Designing a nanobody against a histidine kinase dimerisation/phosphoacceptor domain

The most distinctive residue of this site was a histidine on a helix, a ring that can both stack and hydrogen-bond, with nonpolar side chains and charged ones close by. The target was the signal transduction histidine kinase dimerisation/phosphoacceptor domain-containing protein from an Acidobacteriota bacterium, possibly one domain of a longer chain.

Target sequence: MGTRDSSGGVNGGCSADFGEILRHEVNNPLTGILGNAEMLLAKRDYLPASAIERLETIAHLAVRLRETVRRLSSALELRLAG

That histidine was H60. Around it the helices offered nonpolar or small residues (L34, A37, L41, T57, A59, L61, V63), acids (E38, E53, E56) and bases (R54, R64, R71), with R44 in a loop. The binder was a nanobody, numbered straight along its chain.

Starting binder sequence: QVQLVESGGGLVQAGGSLRLSCAASRRDENTASMAWFRQAPGKEREFVAKIFLPLGSATYGDSVKGRFTISRDKGKNTVYLQMDSLKPEDTAVYYCAAIEPVYGGGSYERYTYWGQGTQVTVSS

Backbone model:
């Protein structure tokens, strides 16, 4: 009888964990970046127009990067599953 | 590139309401904001409303505050302008715009993509 299953832990999450770890490691700083930009933009009446434009750019880039990481993580998981 | 198609314009009596729609050909991650502008004959194009897509926050021109509401659907492909308490001075061609910032430029250049416009006529 083959003994591939010294334990269920070998299967349980090793390949799935990589995508989740990658997303968590990137999303933590992105959430901070987006949150700080949002806090400043909540007080836009006290900011010059150029500061508002830079903060909106920062927020837009953070959201785009989060979406990019999600797409790349999903594409990697599909390749590993196959 | 993104193509924008406005709809929902028409003739309405003063005090009435209309809802404009702007459908984008696809979801575009490069678009930071969607906006409405309007232009009456012989006048310069006027800002009406903007929605900043990452945060969902809206800003409005002074002449429409409290009467118009910009919103978007869940998919972010369609933006709406709800126009209430319409006045004859709201008569104009309404244009949808998608605003794509150019990153890294020294003077913050932007690409603006325009729809074809939809006529709104408010009779007294």
């Amino acid at each position: 009888m083959g003994t591939r299953d010294s334990s269920g832990g070998v299967n349980g999450g090793c390949s799935a964990d990589f995508g989740e770890i990658l997303r968590h490691e990137v999303n933590n700083p992105l959430t901070g970046i987006l949150g700080n930009a949002e806090m400043l933009l909540a007080k836009r009446d006290y900011l010059p127009a150029s500061a508002i434009e830079r903060l909106e750019t920062i927020a837009h880039l953070a959201v785009r990067l989060r979406e990019t990481v999600r797409r790349l993580s999903s594409a990697l998981e599909l390749r590993l599953a196959g | 590139q993104v193509q924008l198609v406005e709809s929902g314009g028409g003739l309405v009596q003063a005090g009435g309401s209309l809802r404009l729609s702007c459908a984008a050909s696809r979801r575009d991650e490069n678009t930071a904001s969607m906006a409405w502008f309007r232009q009456a004959p012989g006048k310069e194009r006027e800002f009406v409303a903007k929605i900043f897509l990452p945060l969902g926050s809206a800003t409005y021109g002074d002449s429409v505050k409290g009467r118009f509401t910009i919103s978007r659907d869940k998919g972010k492909n369609t933006v709406y302008l709800q126009m209430d308490s319409l006045k004859p001075e709201d008569t104009a061609v309404y244009y949808c715009a998608a605003i794509e910032p150019v990153y890294g430029g020294g003077s913050y250049e932007r690409y603006t993509y325009w729809g074809q416009g939809t006529q709104v006529t408010v009779s007294s």

None of these nanobodies was made or tested in a laboratory; the structures and the effects on binding are all computed. The starting design could not be placed on the target with confidence, so its contacts could not be listed. Each candidate below was built on the incumbent, the best design so far, and compared with it.

The first candidate carried N30R, in CDR1 of the binder. What N30 touched was unknown, for want of a reliable placement. The candidate was a better predicted binder and became the incumbent. R30 now lay against the target's R64. Both are positively charged, so attraction between them cannot be the reason; the longer reach of arginine may be.

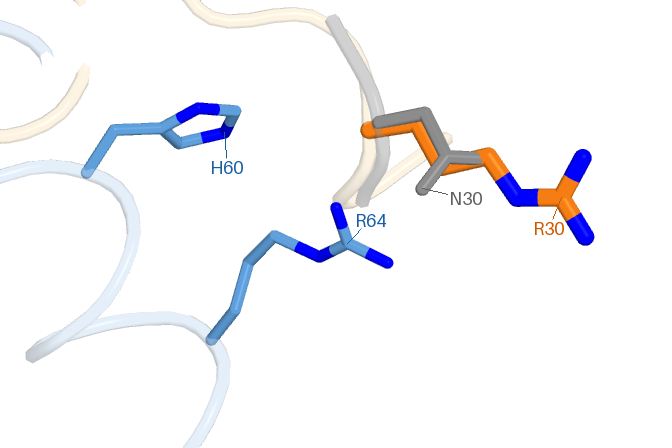
Close-up of N30R, with the old side chain in gray, the new one in orange and the target's H60 and R64 in blue. Only one of the repeated predictions is pictured each time, with dashes for its possible hydrogen bonds; the discussion ignores those that don't recur across predictions.

The next candidate paired two CDR1 substitutions, R30L and A32T. In the incumbent, R30 rested on R64 and A32 on H60. The result was a much poorer predicted binder, and the incumbent stayed. No reliable placement came out, so the new contacts are unknown. Leucine gave up a charge and threonine added bulk and polarity beside H60; the pair cannot say which mattered.

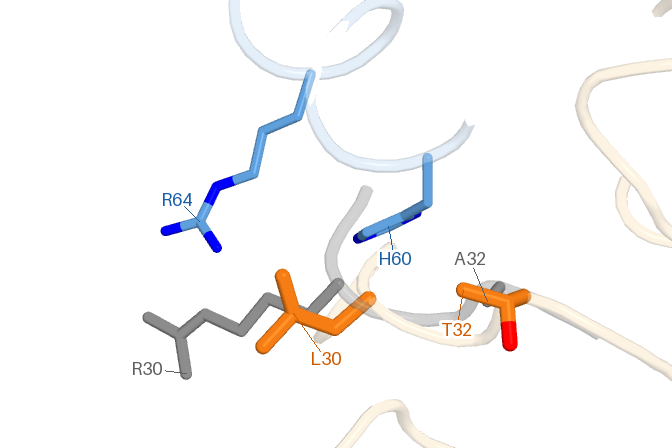
Close-up of R30L and A32T, with the target's H60 and R64.

A32V then changed position 32 alone, where the small A32 sat against H60. This substitution was predicted to be very harmful, and A32 was kept. The complex again lacked a trustworthy placement. Valine is nonpolar like alanine but larger, so a likely reason is that there was little room beside H60. Threonine, also larger, fits that reading.

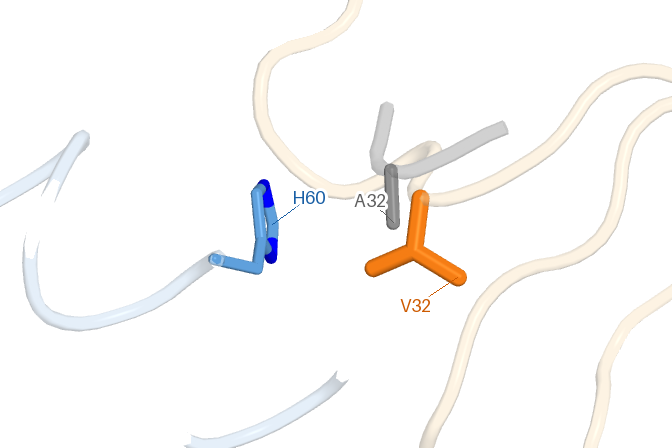
Close-up of A32V, with the target's H60.

Another candidate joined E29Q in CDR1 to F52K in CDR2. E29 did several jobs: its backbone hydrogen-bonded to H60, and its side chain formed a salt bridge with R71 and lay against R64 and E67, the last an uncomfortable neighbour of like charge. F52 covered E56 and A59. The modelled interface deteriorated badly, to the point where its contacts could not be read, and the incumbent held. Glutamine has no charge to offer R71, and lysine is no aromatic ring; either loss could have contributed.

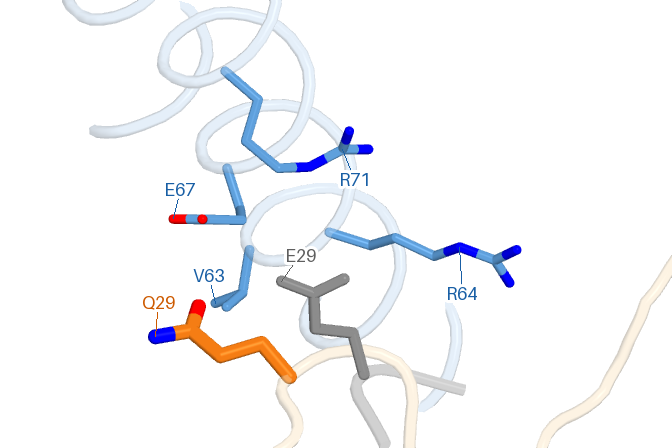
Close-up of E29Q, with the target's V63, R64, E67 and R71.

P54K, in CDR2, was tried by itself. P54 nestled against A59, H60 and V63. The candidate was a far poorer predicted binder and was dropped, with no dependable pose to show where K54 went. A long, charged side chain probably suited this largely nonpolar patch badly.

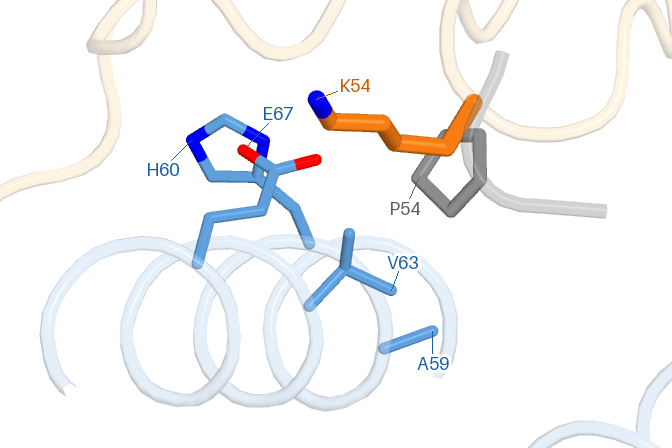
Close-up of P54K, with the target's A59, H60, V63 and E67.

F52Y was a smaller step: the same aromatic ring with a hydroxyl added, at the position that covered E56 and A59. Small as it was, it was predicted to be severely harmful, and F52 remained. The new contacts could not be determined. Since the ring was kept, the added size or polarity of the hydroxyl is the natural suspect.

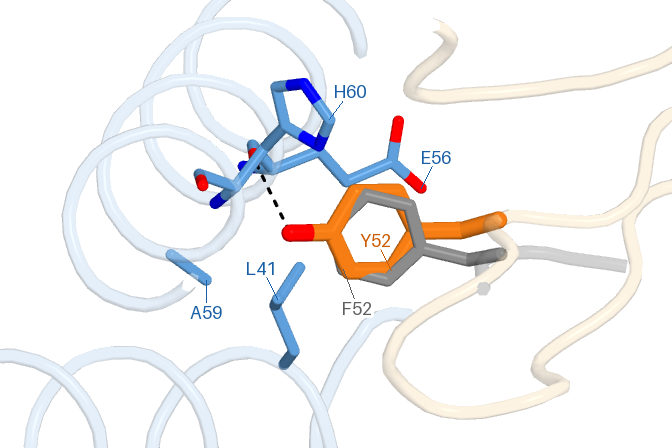
Close-up of F52Y, with the target's L41, E56, A59 and H60.

P54A and S57L came together, both in CDR2. P54 still lay on A59, H60 and V63, while S57 made only a slight contact with R44. This was a poorer predicted binder, by a plain rather than a large margin, and the incumbent was unchanged. Its pose was too uncertain to list contacts. Alanine offers less nonpolar surface than proline, and leucine would bring a nonpolar side chain towards a charged R44; the two effects were not separated.

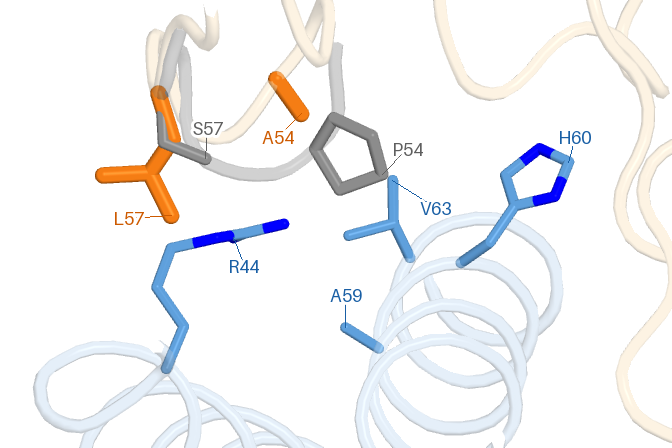
P54A and S57L laid onto the earlier design's pose, with the target's R44, A59, H60 and V63.

Y103V turned to CDR3. Y103 touched T57, H60 and L61 and also hydrogen-bonded to H60. The substitution was predicted to be harmless, about level with the incumbent, which was retained. V103 kept only L61. Elsewhere, the backbone of R30 gained a hydrogen bond to H60 while that of E29 lost one, and E29 moved off E67. The smaller side chain gave up contacts, but perhaps these shifts, including relief from a like charge, made up for it.

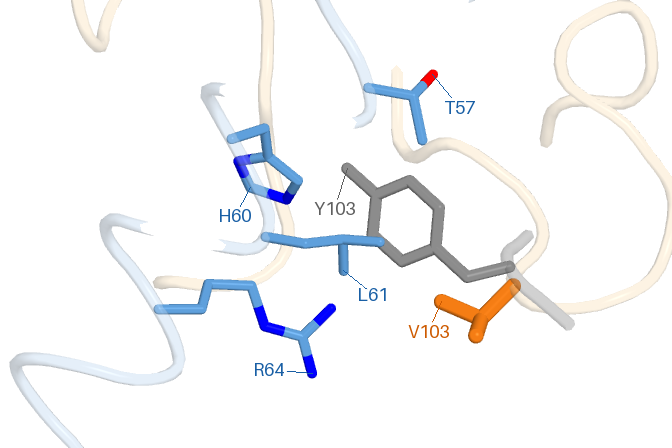
Close-up of Y103V, with the target's T57, H60, L61 and R64.

The following candidate combined L55F in CDR2 with P101I in CDR3. L55 touched L34, E38 and L41; P101 touched H60. The modelled interface improved greatly, and this pair became the incumbent. F55 kept its old contacts and added A37 and A59. I101 stayed on H60 and gained a backbone hydrogen bond to R64. Around them, R30's backbone bonded to H60, T59 met R44 and Y108 met L61, while Y103 lost its contacts with T57 and H60, hydrogen bond included. A larger aromatic covering more nonpolar surface is a plausible part of the gain, but the two substitutions must share the credit.

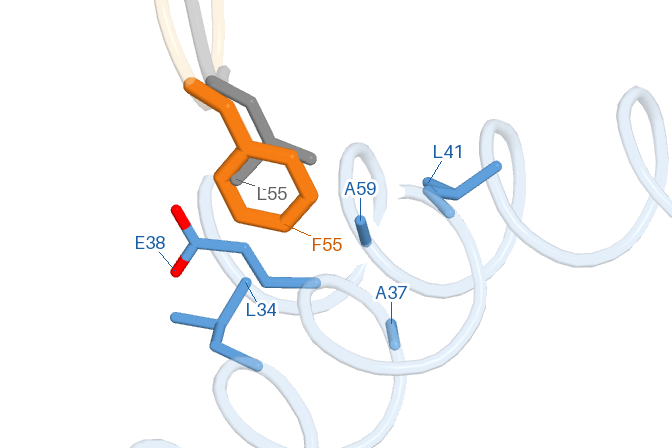
Close-up of L55F, with the target's L34, A37, E38, L41 and A59.

P54T and Y108R were next. In the new incumbent P54 rested on H60 and V63, and Y108 on L61. The pair made a far poorer predicted binder and was not carried forward. No contacts could be assigned with confidence. Both substitutions put more polar side chains against nonpolar neighbours, which may be the trouble, though neither can be blamed alone.

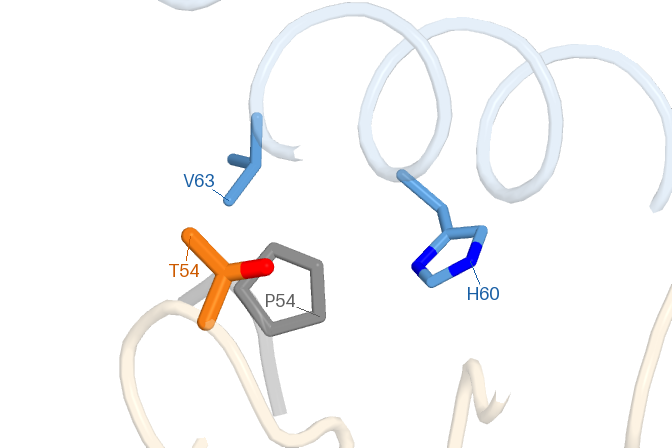
P54T laid onto the earlier design's pose, with the target's H60 and V63.

P54E and I101R placed a charge at each of two positions. P54 lay on H60 and V63; I101 lay on H60, and its backbone bonded to R64. Together they were predicted to be very harmful, and both original residues stayed. The placement was again unreliable. Exchanging two nonpolar side chains for charged ones at the same nonpolar-lined surface is the likeliest problem, with the share of each unknown.

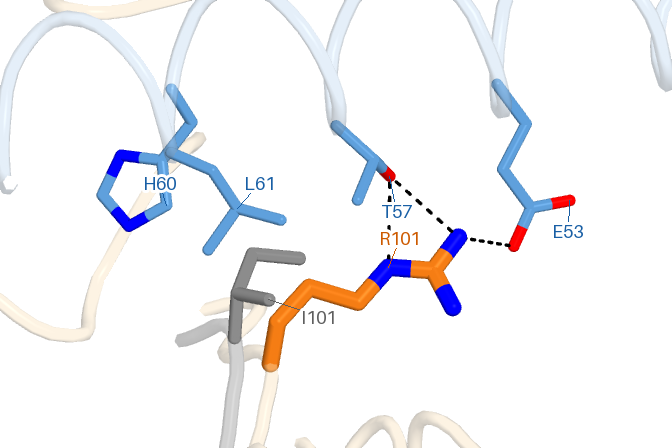
Close-up of I101R, with the target's E53, T57, H60 and L61.

F55L and Y108R followed. F55 spanned L34, A37, E38, L41 and A59, and Y108 sat on L61. The modelled interface was much worse, and the incumbent survived, but this time the contacts could be read. L55 lost A37 and L41. R108 left L61 for E53, with which it formed a salt bridge. P54 regained A59, and Y103 regained T57 and its hydrogen bond to H60, while R30's backbone bond to H60 and R110's contact with E53 disappeared. The new salt bridge apparently did not pay for the lost nonpolar contact.

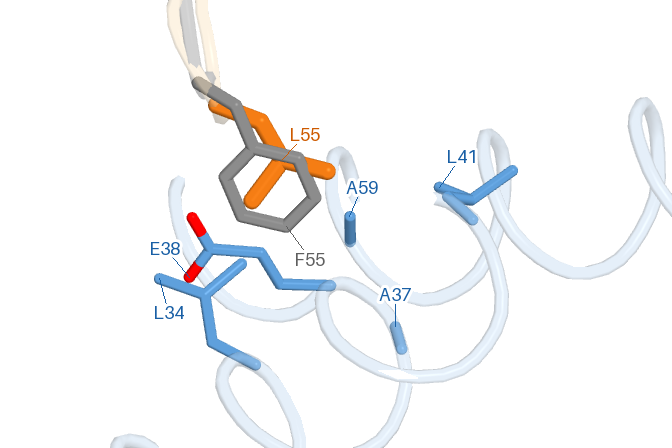
Close-up of F55L, with the target's L34, A37, E38, L41 and A59.

F52H and F55N altered both CDR2 phenylalanines at once. F52 covered E56 and A59, and F55 covered L34, A37, E38, L41 and A59. A far poorer predicted binder resulted, and both phenylalanines were kept. No firm pose emerged. Replacing two large nonpolar rings with more polar side chains probably cost nonpolar contact, though the pair does not show how much came from each.

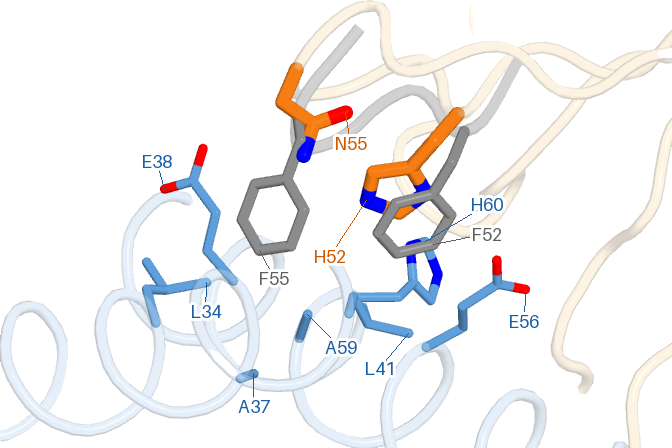
F52H and F55N laid onto the earlier design's pose, with the target's L34, A37, E38, L41, E56, A59 and H60.

G56D in CDR2 and S107N in CDR3 changed two residues that made no lasting contact with the target. The candidate was a better predicted binder and took over as the incumbent. D56 still made no steady contact, N107 only grazed R54, and F55 lost A37. These contacts do not explain the gain, and the two substitutions were not told apart.

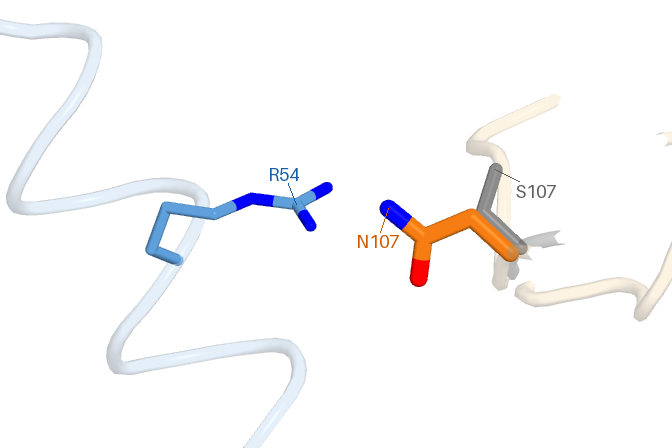
Close-up of S107N, with the target's R54.

V102I and Y108W were both in CDR3. V102 had no steady contact; Y108 lay on L61. The change was predicted to be harmless, roughly equal to the incumbent, which stayed in place. I102 still touched nothing steadily and W108 still lay on L61, as might be expected when one large aromatic replaces another.

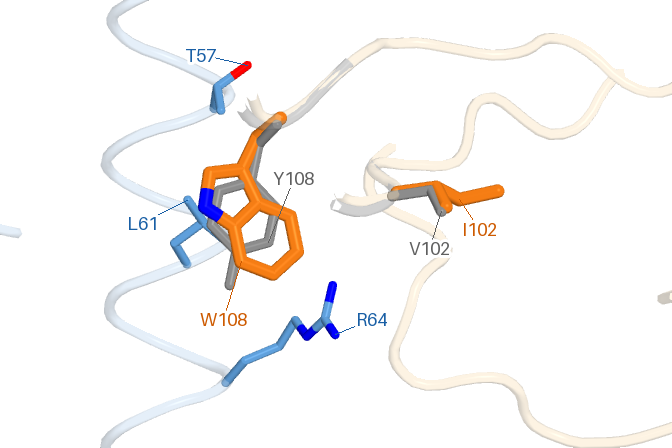
Close-up of V102I and Y108W, with the target's T57, L61 and R64.

G104S tested another CDR3 residue without steady target contact. Little changed: this too was predicted to be harmless, and G104 was retained. S104 found no steady partner either, so a small side chain facing no target residue probably had little to alter.

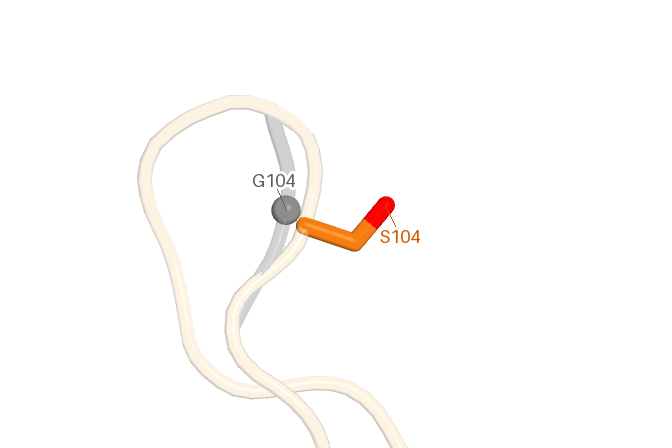
Close-up of G104S, with no target residue near enough to be drawn.

F55L returned, now with R110N in CDR3. F55 touched L34, E38, L41 and A59; R110 lay on E53 and formed a salt bridge with E56. The candidate was a much poorer predicted binder and was set aside. L55 kept only L34 and E38, N110 scarcely met E53, and Y108 picked up T57. Leucine covered less surface and uncharged asparagine could not keep the salt bridge; both probably hurt, in unknown proportion.

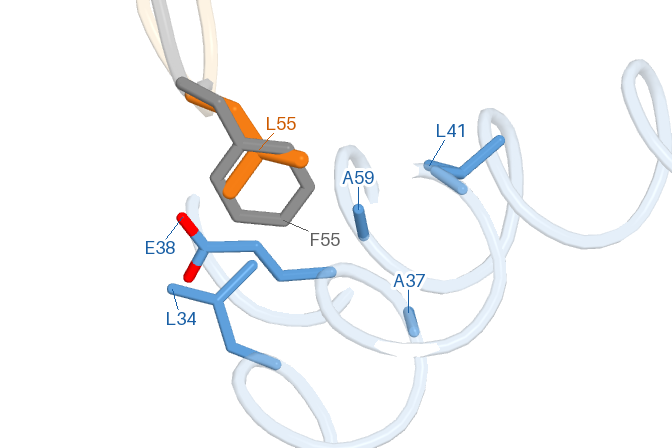
Close-up of F55L, with the target's L34, A37, E38, L41 and A59.

T31S in CDR1 came with Y108F in CDR3. T31 made a slight contact with H60, and Y108 lay on L61. Together they were predicted to be very harmful, and the incumbent stood. Yet S31 kept its slight contact and F108 touched both T57 and L61, so the contacts do not explain the fall. Losing the tyrosine hydroxyl is not a safe answer, since W108 lacked it too.

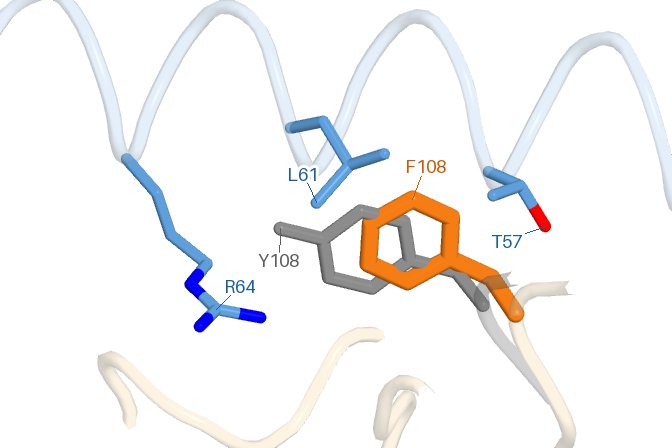
Close-up of Y108F, with the target's T57, L61 and R64.

The best design overall was therefore the one carrying N30R, L55F, P101I, G56D and S107N, a far better predicted binder than the start, with a moderately confident interface.

Final binder sequence: QVQLVESGGGLVQAGGSLRLSCAASRRDERTASMAWFRQAPGKEREFVAKIFLPFDSATYGDSVKGRFTISRDKGKNTVYLQMDSLKPEDTAVYYCAAIEIVYGGGNYERYTYWGQGTQVTVSS

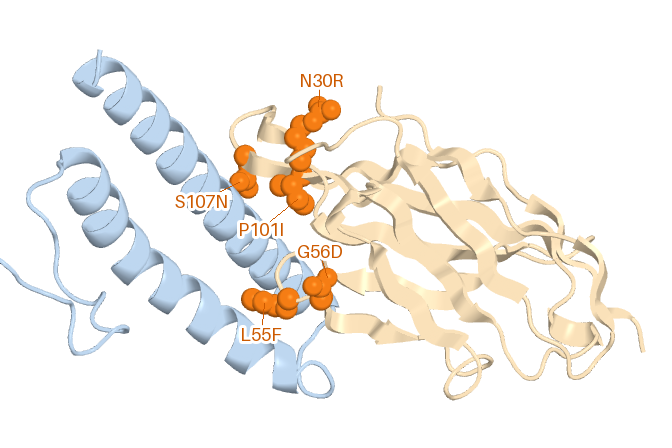
The whole final complex, target in pale blue and binder in pale orange, with the side chains that differ from the start as orange spheres.

What did this target want from a binder? The predictions favored nonpolar side chains in CDR2: F52 on E56 and A59, P54 on H60 and V63, and F55 across L34, E38, L41 and A59. The firmest evidence is that F52Y and P54K each failed alone. Leucine at 55 lost twice, but always with a partner. Beside H60, position 32 favored a small alanine; larger valine failed alone. At 101, isoleucine on T57 and H60 was favored, though it arrived with L55F.

Charge was favored where it had a partner: E29 with R71, and K50 and R110 with E56. The evidence for E29 and R110 came from paired substitutions, and K50 was never varied. R30 was favored over asparagine, its backbone finally bonding to H60. Position 108 accepted tyrosine or tryptophan on L61, while arginine lost in both its pairings and phenylalanine in its only one. Position 103 tolerated valine, at least in an earlier incumbent. D56 and N107 helped as a pair, for reasons the contacts do not show.

The things to avoid, on these predictions, were extra bulk at 32, charged or more polar side chains at 52, 54 and 55, and trading nonpolar cover for a new salt bridge at 108.